# Design review: a helical minibinder for a Pantoea carboxymuconolactone decarboxylase family protein

## The starting design and how it sits

The starting design is a 94-residue minibinder of five helices, set against a mostly helical face of its target, a carboxymuconolactone decarboxylase family protein from Pantoea. All structures and binding effects here are computed rather than measured.

Target sequence: MSNALDKETLQQASPKLAEITHNLLFGDIWRRDILTPRERSLITLACLAALGREKQLGWHMRFAAENGLSRSELSEAFTHMAFYAGWPAAVTALQYLPEEALPDDNRAREKKPCR

Starting design: SLEEYVLRKLREQGVSEEELELMRRLYERMREIMRSSGPEGYYYLAIFGPDSAEEEAEIVVRENREELEEFARENGVSLEEVLRILRRMFRILQ

This is the structural model for those sequences.
């Protein structure tokens, strides 16, 4: 009985917002190839962290890892963000780093162009 | 990878190699949904986030029922067994 009414979905709360989220945000914007999914995940994470949206941050951190972002790349993104959005937001975001993301041996040292 | 991490943790918990192969197939099916749909295949998780591993598993099954029912049939398991596996995986991922 209690579980039948204890959760509200976006569709129930706002059918129009649910439609736009499904068709436009995820069905169009996220599919546009001018930015890769990993780049879109970085932007999303930065916004969620800066605005303190911790509930969404954990899932998007895991999603970003599946989009090819390594743990060190995610750490560097929040290190960078600290200078624009503040240290507490960045430190909080770092608490959501995945235990193991894509291998760090593919990150900066051996894959970057000579500089 | 997160997949390798989850499977390693499950093996440490004593999960048999046969069940680990089922869990690997499930993880890979979920990755396929994610790659083909982006956040759309995980719609409500992308917007609301989960409150628990149990809730996350229930949302994943709700949002992807047809694909997960097909997975269950292909692997000779019930959707209830799929839900149980997802709960274990998401507990590790929290």
């Amino acid at each position: 009985m209690s579980n039948a009414l204890d959760k509200e979905t976006l569709q129930q709360a706002s059918p129009k917002l649910a439609e736009i989220t499904h068709n436009l945000l995820f069905g169009d914007i996220w599919r546009r190839d001018i930015l890769t999914p990993r780049e879109r995940s970085l932007i999303t994470l930065a916004c969620l962290a800066a605005l303190g949206r911790e509930k969404q941050l954990g899932w998007h951190m895991r999603f970003a890892a599946e989009n090819g972002l390594s743990r060190s790349e995610l750490s560097e993104a929040f290190t960078h963000m600290a200078f624009y959005a503040g240290w507490p937001a960045a430190v909080t975001a770092l608490q959501y780093l995945p235990e193991e993301a894509l291998p760090d041996d593919n990150r900066a040292r051996e894959k970057k162009p000579c500089r | 990878s997160l997949e390798e991490y989850v499977l390693r943790k499950l093996r440490e918990q004593g999960v048999s190699e046969e069940e680990l192969e089922l869990m690997r197939r499930l993880y890979e099916r979920m990755r396929e949904i994610m790659r083909s749909s982006g956040p759309e295949g995980y719609y409500y998780l992308a917007i609301f986030g989960p409150d628990s591993a149990e809730e996350e598993a229930e949302i994943v099954v709700r949002e992807n029922r047809e694909e997960l029912e097909e997975f269950a049939r292909e692997n000779g398991v019930s959707l209830e067994e799929v839900l149980r596996i997802l709960r274990r995986m998401f507990r590790i991922l929290q």

Binder helix 3 lies at the center of the interface. Its Pro39, Tyr42, Tyr43, Leu45, Ala46 and Ile47 cover a largely aromatic surface formed by target Thr21, His22, Phe26, Trp30, Trp59 and Phe63. Salt bridges surround this patch, joining binder Glu40 to target Arg31, binder Asp51 to target Lys55, and binder Glu56 to target Arg62. Binder Tyr27 and Arg31, on helix 2, engage target Glu66, while helix 1 rests near target Pro98 through Glu100.

## Helices 4 and 5 at the rim

In round 1, the Glu58Leu variant shows essentially unchanged predicted binding. The glutamate, on binder helix 4, has no stable contact with the target, and leucine only grazes target Leu5, probably burying too little surface to matter. Binder Tyr5 gains contact with target Ala101 and binder Asp51 pairs with target Lys7, to no evident benefit. The starting design remains the running best.

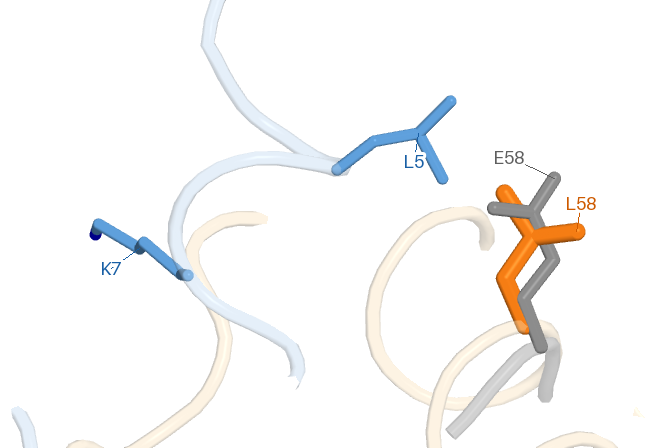
Glu58Leu with target Leu5 and Lys7, with the old side chain in gray, the new one in orange and target residues in blue, as in all close-ups. The close-ups each come from a single predicted structure, whose polar contacts are dashed; the discussion ignores those that don't recur across predictions.

For round 2's Leu93Tyr variant, we'd expect binding to be weaker than the running best's. The leucine, on helix 5, rests against target Arg62, whereas the tyrosine variant cannot be placed reliably on the target. The larger, more polar ring may fit poorly there, though no new contacts are available to check this. The mutation is dropped.

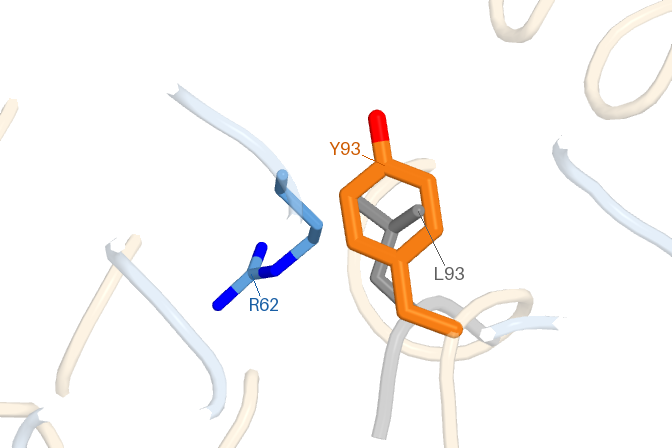
Leu93Tyr beside target Arg62.

In round 3, Ser37Ala with Leu93Ala is predicted to weaken binding. Binder Ser37, on helix 2, has no lasting target contact to lose, but alanine at position 93 removes most of the side chain that meets target Arg62. The variant's placement is uncertain. Lost packing is a plausible cause, although neither mutation is tested alone, and neither is kept.

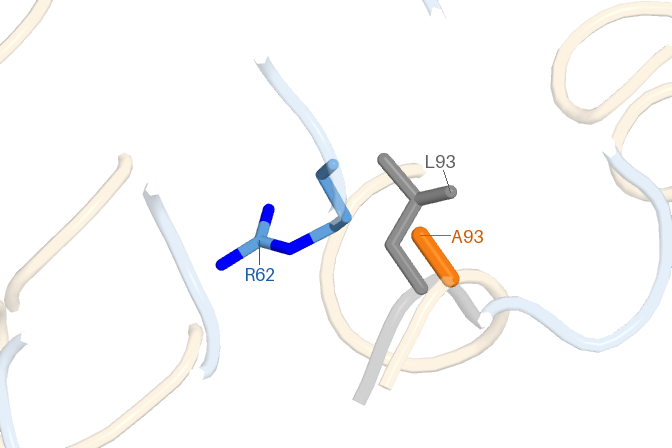
Leu93Ala near target Arg62, with the variant laid onto the earlier design's pose.

There is reason to expect that Glu56Asp, in round 4, makes binding much weaker. Binder Glu56 reaches from helix 4 to form a salt bridge with target Arg62, and with aspartate no dependable binding arrangement emerges. The charge is the same but the side chain is one methylene shorter, which suggests that reach matters here. Glutamate stays.

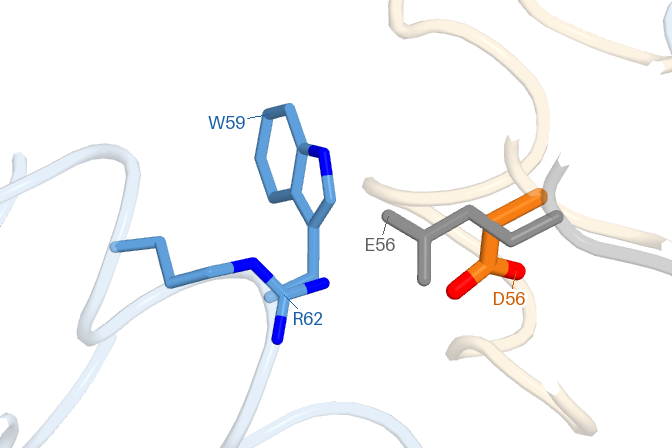
Glu56Asp with target Trp59 and Arg62.

## Helix 3 and the loop that follows

For Tyr44Leu, in round 5, the model output is improved binding. The tyrosine, on helix 3, only skims target Thr9, Leu10 and Gln11, while leucine settles against target Asp6 and Lys7. The smaller aliphatic group may fit this edge better, since lysine offers a hydrocarbon stem as well as a charge. On helix 1, binder Leu2 gains target Leu102, and binder Tyr5 trades target Glu99 for Ala101. This variant becomes the running best.

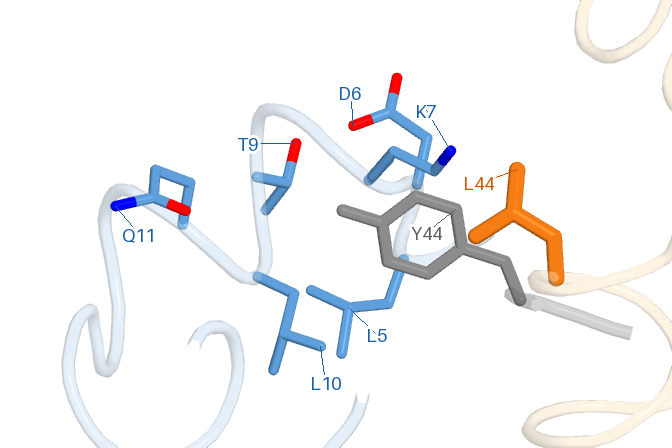
Tyr44Leu among target Leu5, Asp6, Lys7, Thr9, Leu10 and Gln11.

Carrying Glu40Asp and Phe90Tyr in round 6, the binder forms a modelled interaction stronger than that of the running best. Binder Asp40, on helix 3, keeps the hydrogen bond to target His22 and the packing against target His22 and Phe26, but gives up the salt bridge to target Arg31. A bridge between binder Glu63 and target Lys7 also goes. On helix 5, either ring at position 90 only brushes target Arg62. These contacts do not explain the gain, and both mutations carry forward with the credit unassigned.

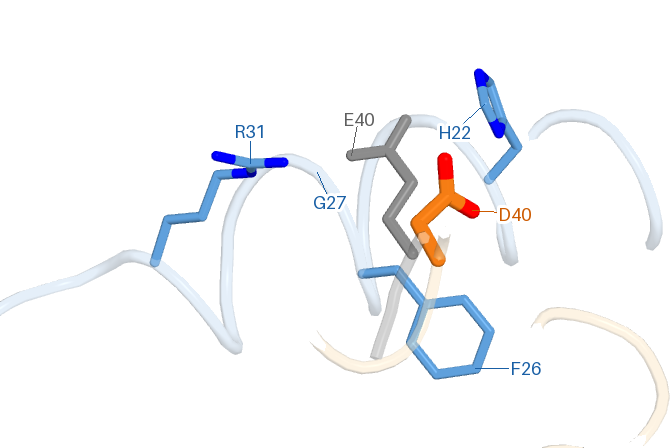
Glu40Asp with target His22, Phe26, Gly27 and Arg31.

In round 7, the Pro50Leu variant shows reduced predicted binding. The proline, in the loop after helix 3, makes only slight contact with target Trp59 and Arg62. Leucine packs against both and against target Gly58, and binder Pro39 also gains target Trp59. The added contact does not help, perhaps because proline's rigidity is what holds the loop in shape. Proline is retained.

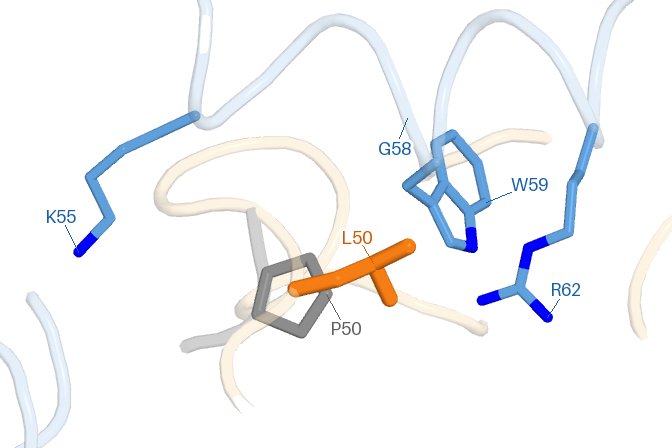
Pro50Leu with target Lys55, Gly58, Trp59 and Arg62.

## Helix 1 and the aromatic patch

For round 8's Leu2Asp variant, we'd expect weaker binding than the running best's. The leucine, near the start of helix 1, lies against target Arg62 and Pro98. Aspartate instead hydrogen-bonds to the backbone of target Glu99, as does the backbone of binder Ser1, and the binder shifts. Helix 2 gains some packing, but hydrogen bonds to target Glu66 and Ala18 disappear, and binder Leu93 leaves target Arg62. A nonpolar residue here may help seat the whole binder. The mutation is not kept.

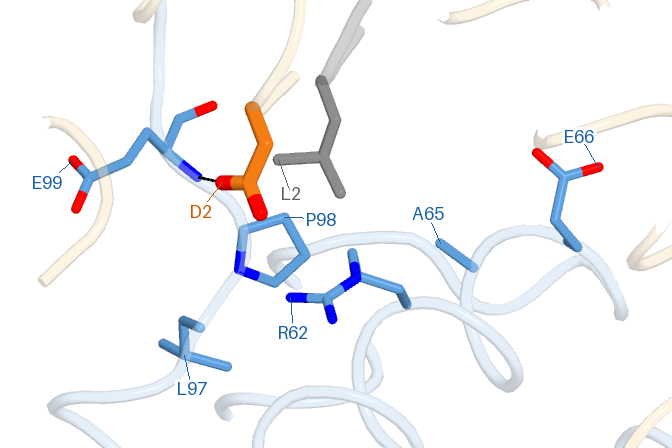
Leu2Asp with target Arg62, Ala65, Glu66, Leu97, Pro98 and Glu99.

In round 9, Asp40Phe with Gly49Glu greatly weakens computed binding. Beforehand, binder Asp40 hydrogen-bonds to target His22, and binder Gly49, in the loop, lightly meets target Lys55 and Gln56. Afterward, the complex has no trustworthy geometry. Phenylalanine's side chain cannot make that hydrogen bond, and replacing glycine may strain the loop, so either could be responsible. Both are discarded.

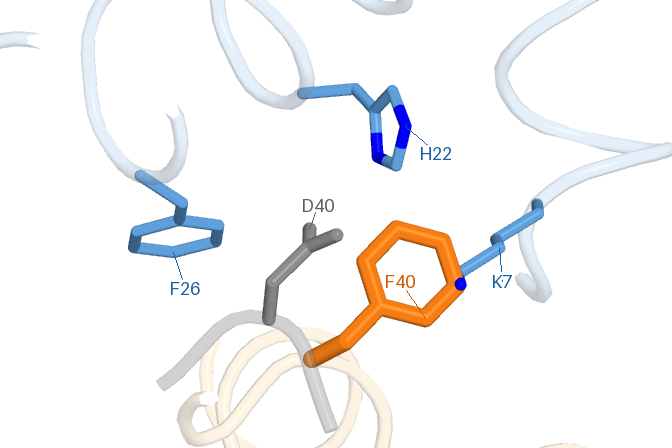
Asp40Phe with target Lys7, His22 and Phe26, the variant laid onto the earlier design's pose.

There is reason to expect that Tyr5Phe with Tyr43Phe, in round 10, makes binding stronger. On helix 1, position 5 moves from a glancing contact with target Ala101 to packing against target Glu99. On helix 3, position 43 loses its hydrogen bond to the backbone of target Ala18 but still sits against target Leu10, Thr21, His22 and Phe26. That hydroxyl seems dispensable, possibly because removing it from water costs as much as its bond returns. The two effects cannot be separated, and both mutations join the running best.

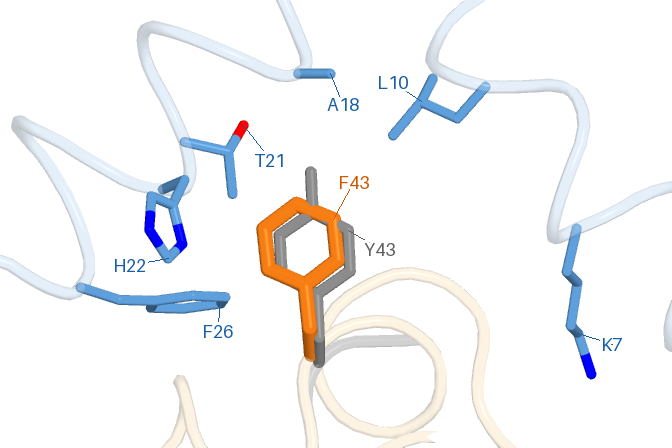
Tyr43Phe with target Lys7, Leu10, Ala18, Thr21, His22 and Phe26.

For Asp40Glu with Ala46Asp, in round 11, the model output is severely impaired binding. Binder Glu40 still contacts target His22 but loses the hydrogen bond to it and the packing against target Phe26. Position 46, on helix 3, keeps its contacts with target Phe26 and Trp59 and its backbone bond to target His60, and aspartate adds packing and a hydrogen bond to that histidine. Burying a charge among aromatic rings may outweigh the new bond, although the change at position 40 could also contribute. Neither carries forward.

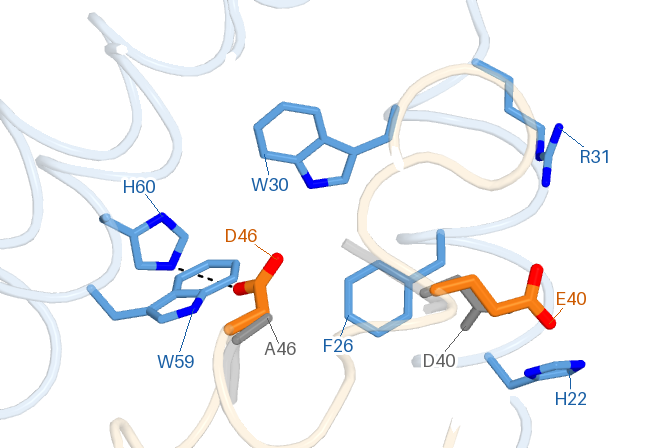
Ala46Asp and Asp40Glu with target His22, Phe26, Trp30, Arg31, Trp59 and His60.

Carrying Leu2Arg and Phe43Trp in round 12, the binder forms a predicted interaction far weaker than that of the running best. Arginine exchanges leucine's packing against target Arg62, Ala65 and Pro98 for a hydrogen bond to the target Arg62 backbone and a salt bridge with target Glu66. Tryptophan keeps most of phenylalanine's neighbors but swaps target His22 for Lys7. Binder Tyr27 and Leu93 also lose their packing against target Glu66 and Arg62, respectively. Lost nonpolar contact or an oversized ring could explain the result, and the pair is dropped.

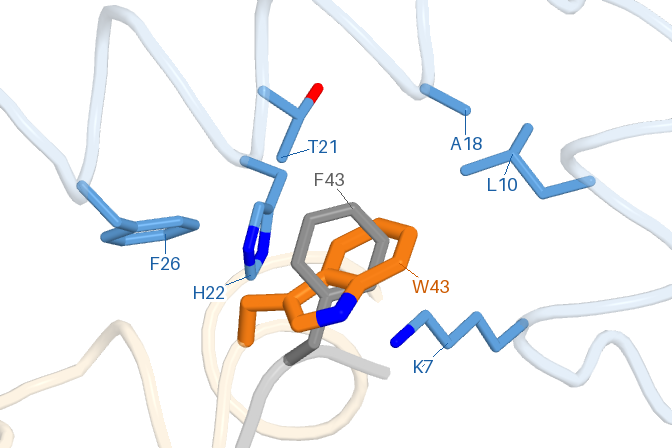
Phe43Trp with target Lys7, Leu10, Ala18, Thr21, His22 and Phe26.

In round 13, the variant with Asp40Glu and Phe48Met shows sharply reduced predicted binding. This time binder Glu40 keeps the contacts with target His22 and Phe26 and restores the salt bridge to target Arg31. At the end of helix 3, methionine gives up phenylalanine's contact with target Leu10 and scarcely reaches target Lys55 and Gln56. Binder Lys9 gains a bridge to target Glu100, while binder Phe5 leaves target Glu99. Losing the ring at position 48 may matter, but it is not isolated from the glutamate. The running best stands.

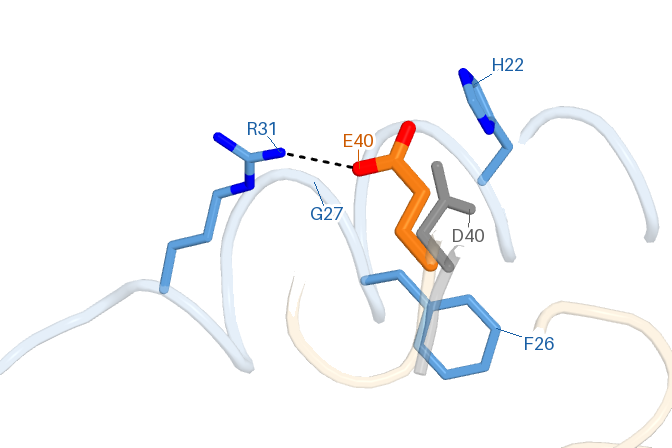
Asp40Glu with target His22, Phe26, Gly27 and Arg31.

For round 14's Asp40Asn variant, we'd expect binding to be stronger than the running best's. Asparagine packs against target His22 and Phe26 as aspartate does, but its hydrogen bond goes to the histidine's backbone. A neutral amide of similar size can donate to a carbonyl and is probably easier to bury beside these rings. Elsewhere, binder Arg62 gains a salt bridge with target Glu8, binder Phe43 trades target Leu10 for Ala18, and binder Phe5 loses target Glu99. The mutation carries forward.

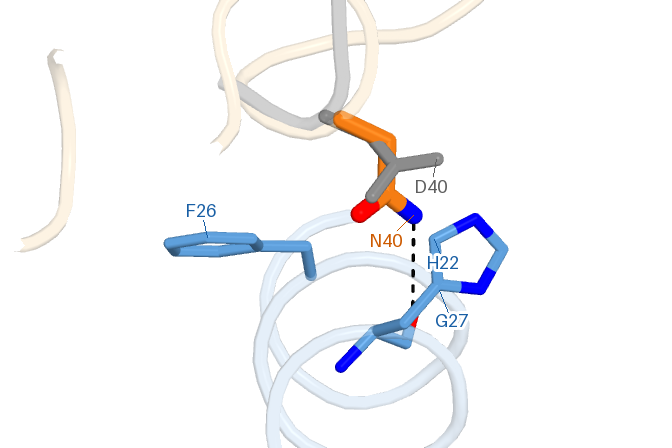
Asp40Asn with target His22, Phe26 and Gly27.

## The chain ends and the flanks of helix 3

In round 15, Ser1Val with Leu93Gln is predicted to weaken binding greatly. The N-terminal serine only grazes target Ala101 and Pro103, and valine rests against target Glu100. Glutamine retains just a trace of leucine's contact with target Arg62. Binder Phe5, Tyr42 and Phe43 gain packing, but binder Tyr27 loses its hold on target Glu66. The result fits a preference for leucine at position 93, though valine may share the blame. Neither is kept.

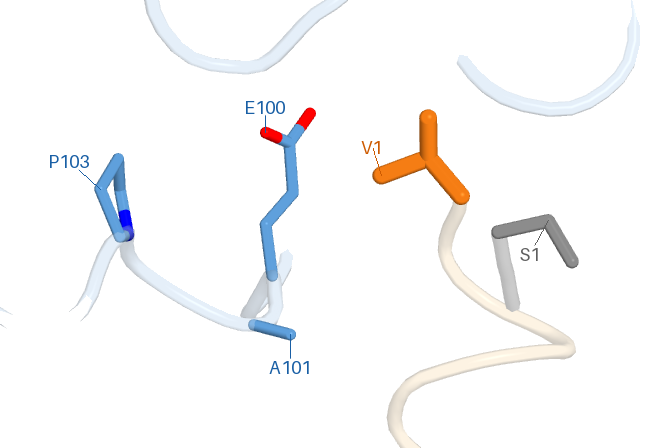
Ser1Val with target Glu100, Ala101 and Pro103.

There is reason to expect that Lys9Phe with Pro39Arg, in round 16, makes binding far weaker. Binder Lys9, on helix 1, has only marginal contact with target Glu100, whereas binder Pro39 nestles against target Phe26, Trp30 and Phe63 at the start of helix 3. The variant finds no reliable placement. A long, charged arginine seems ill suited to that aromatic pocket, but the pair leaves the cause open, and both are set aside.

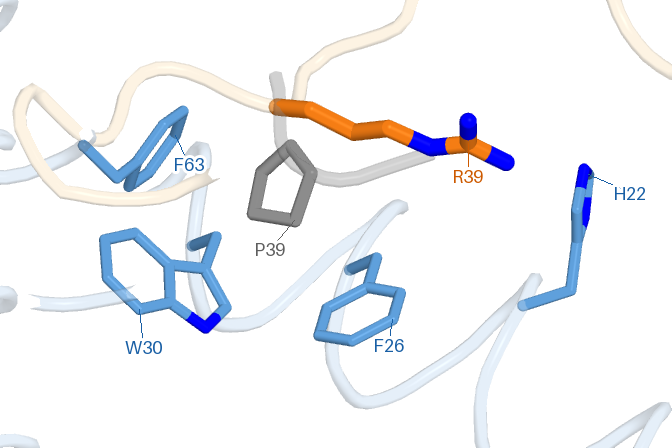
Pro39Arg with target His22, Phe26, Trp30 and Phe63, the variant laid onto the earlier design's pose.

For Asp51His, in round 17, the model output is heavily impaired binding. In the running best, this loop aspartate forms salt bridges with target Lys7 and Lys55. With histidine, the binder's position on the target is unresolved. A mostly neutral ring probably cannot replace a negative charge between these lysines, and aspartate stays.

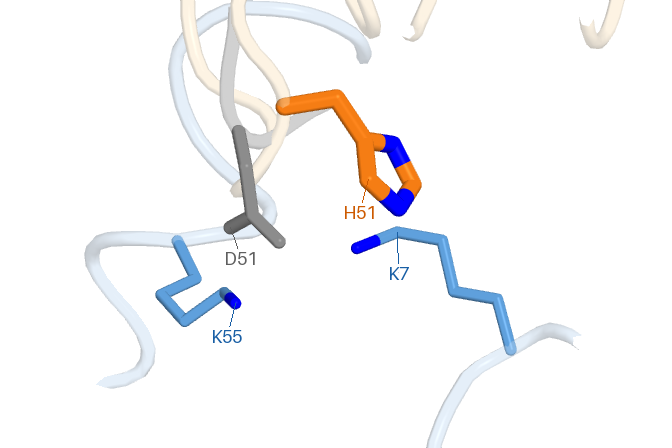
Asp51His with target Lys7 and Lys55, the variant laid onto the earlier design's pose.

## The whole interface

The overall best is the round 14 design, which differs from the start by Tyr5Phe, Glu40Asn, Tyr43Phe, Tyr44Leu and Phe90Tyr. Its predicted binding is far stronger than the starting design's, and its interface is modelled with confidence.

Final design: SLEEFVLRKLREQGVSEEELELMRRLYERMREIMRSSGPNGYFLLAIFGPDSAEEEAEIVVRENREELEEFARENGVSLEEVLRILRRMYRILQ

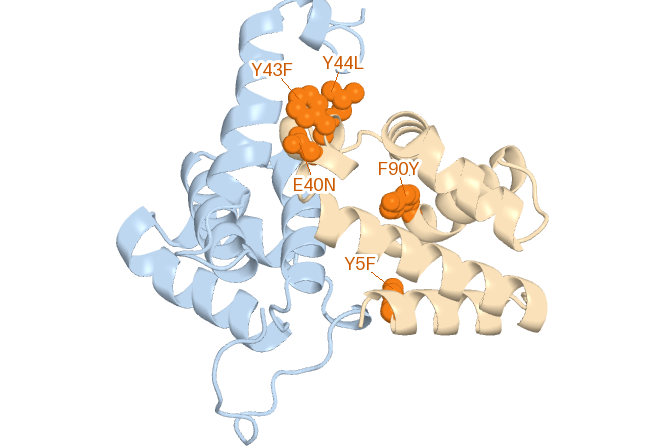
The final complex, with the target in pale blue, the binder in pale orange and side chains that differ from the start as orange spheres.

The predictions favor a largely nonpolar helix 3 over the target's aromatic patch and neighboring Lys7. The clearest gains, each from a single mutation, are leucine at binder position 44 and a short, neutral asparagine at position 40. Binder Pro39, Phe43, Ala46, Phe48 and Gly49 also appear preferable to the alternatives tried, though that evidence comes from paired mutations, as does the support for binder Phe5 and Tyr90.

Around this center, the predictions favor binder Asp51 between target Lys7 and Lys55, the full reach of binder Glu56 toward target Arg62, and binder Leu2 and Leu93 against that same arginine, with proline retained at binder position 50. They argue against shortening binder Glu56 or removing the charge of binder Asp51 and, less directly, against adding charge or bulk over the aromatic patch. Trading nonpolar packing for a new hydrogen bond or salt bridge is also best avoided, since several variants gain such bonds and are still predicted to bind more weakly.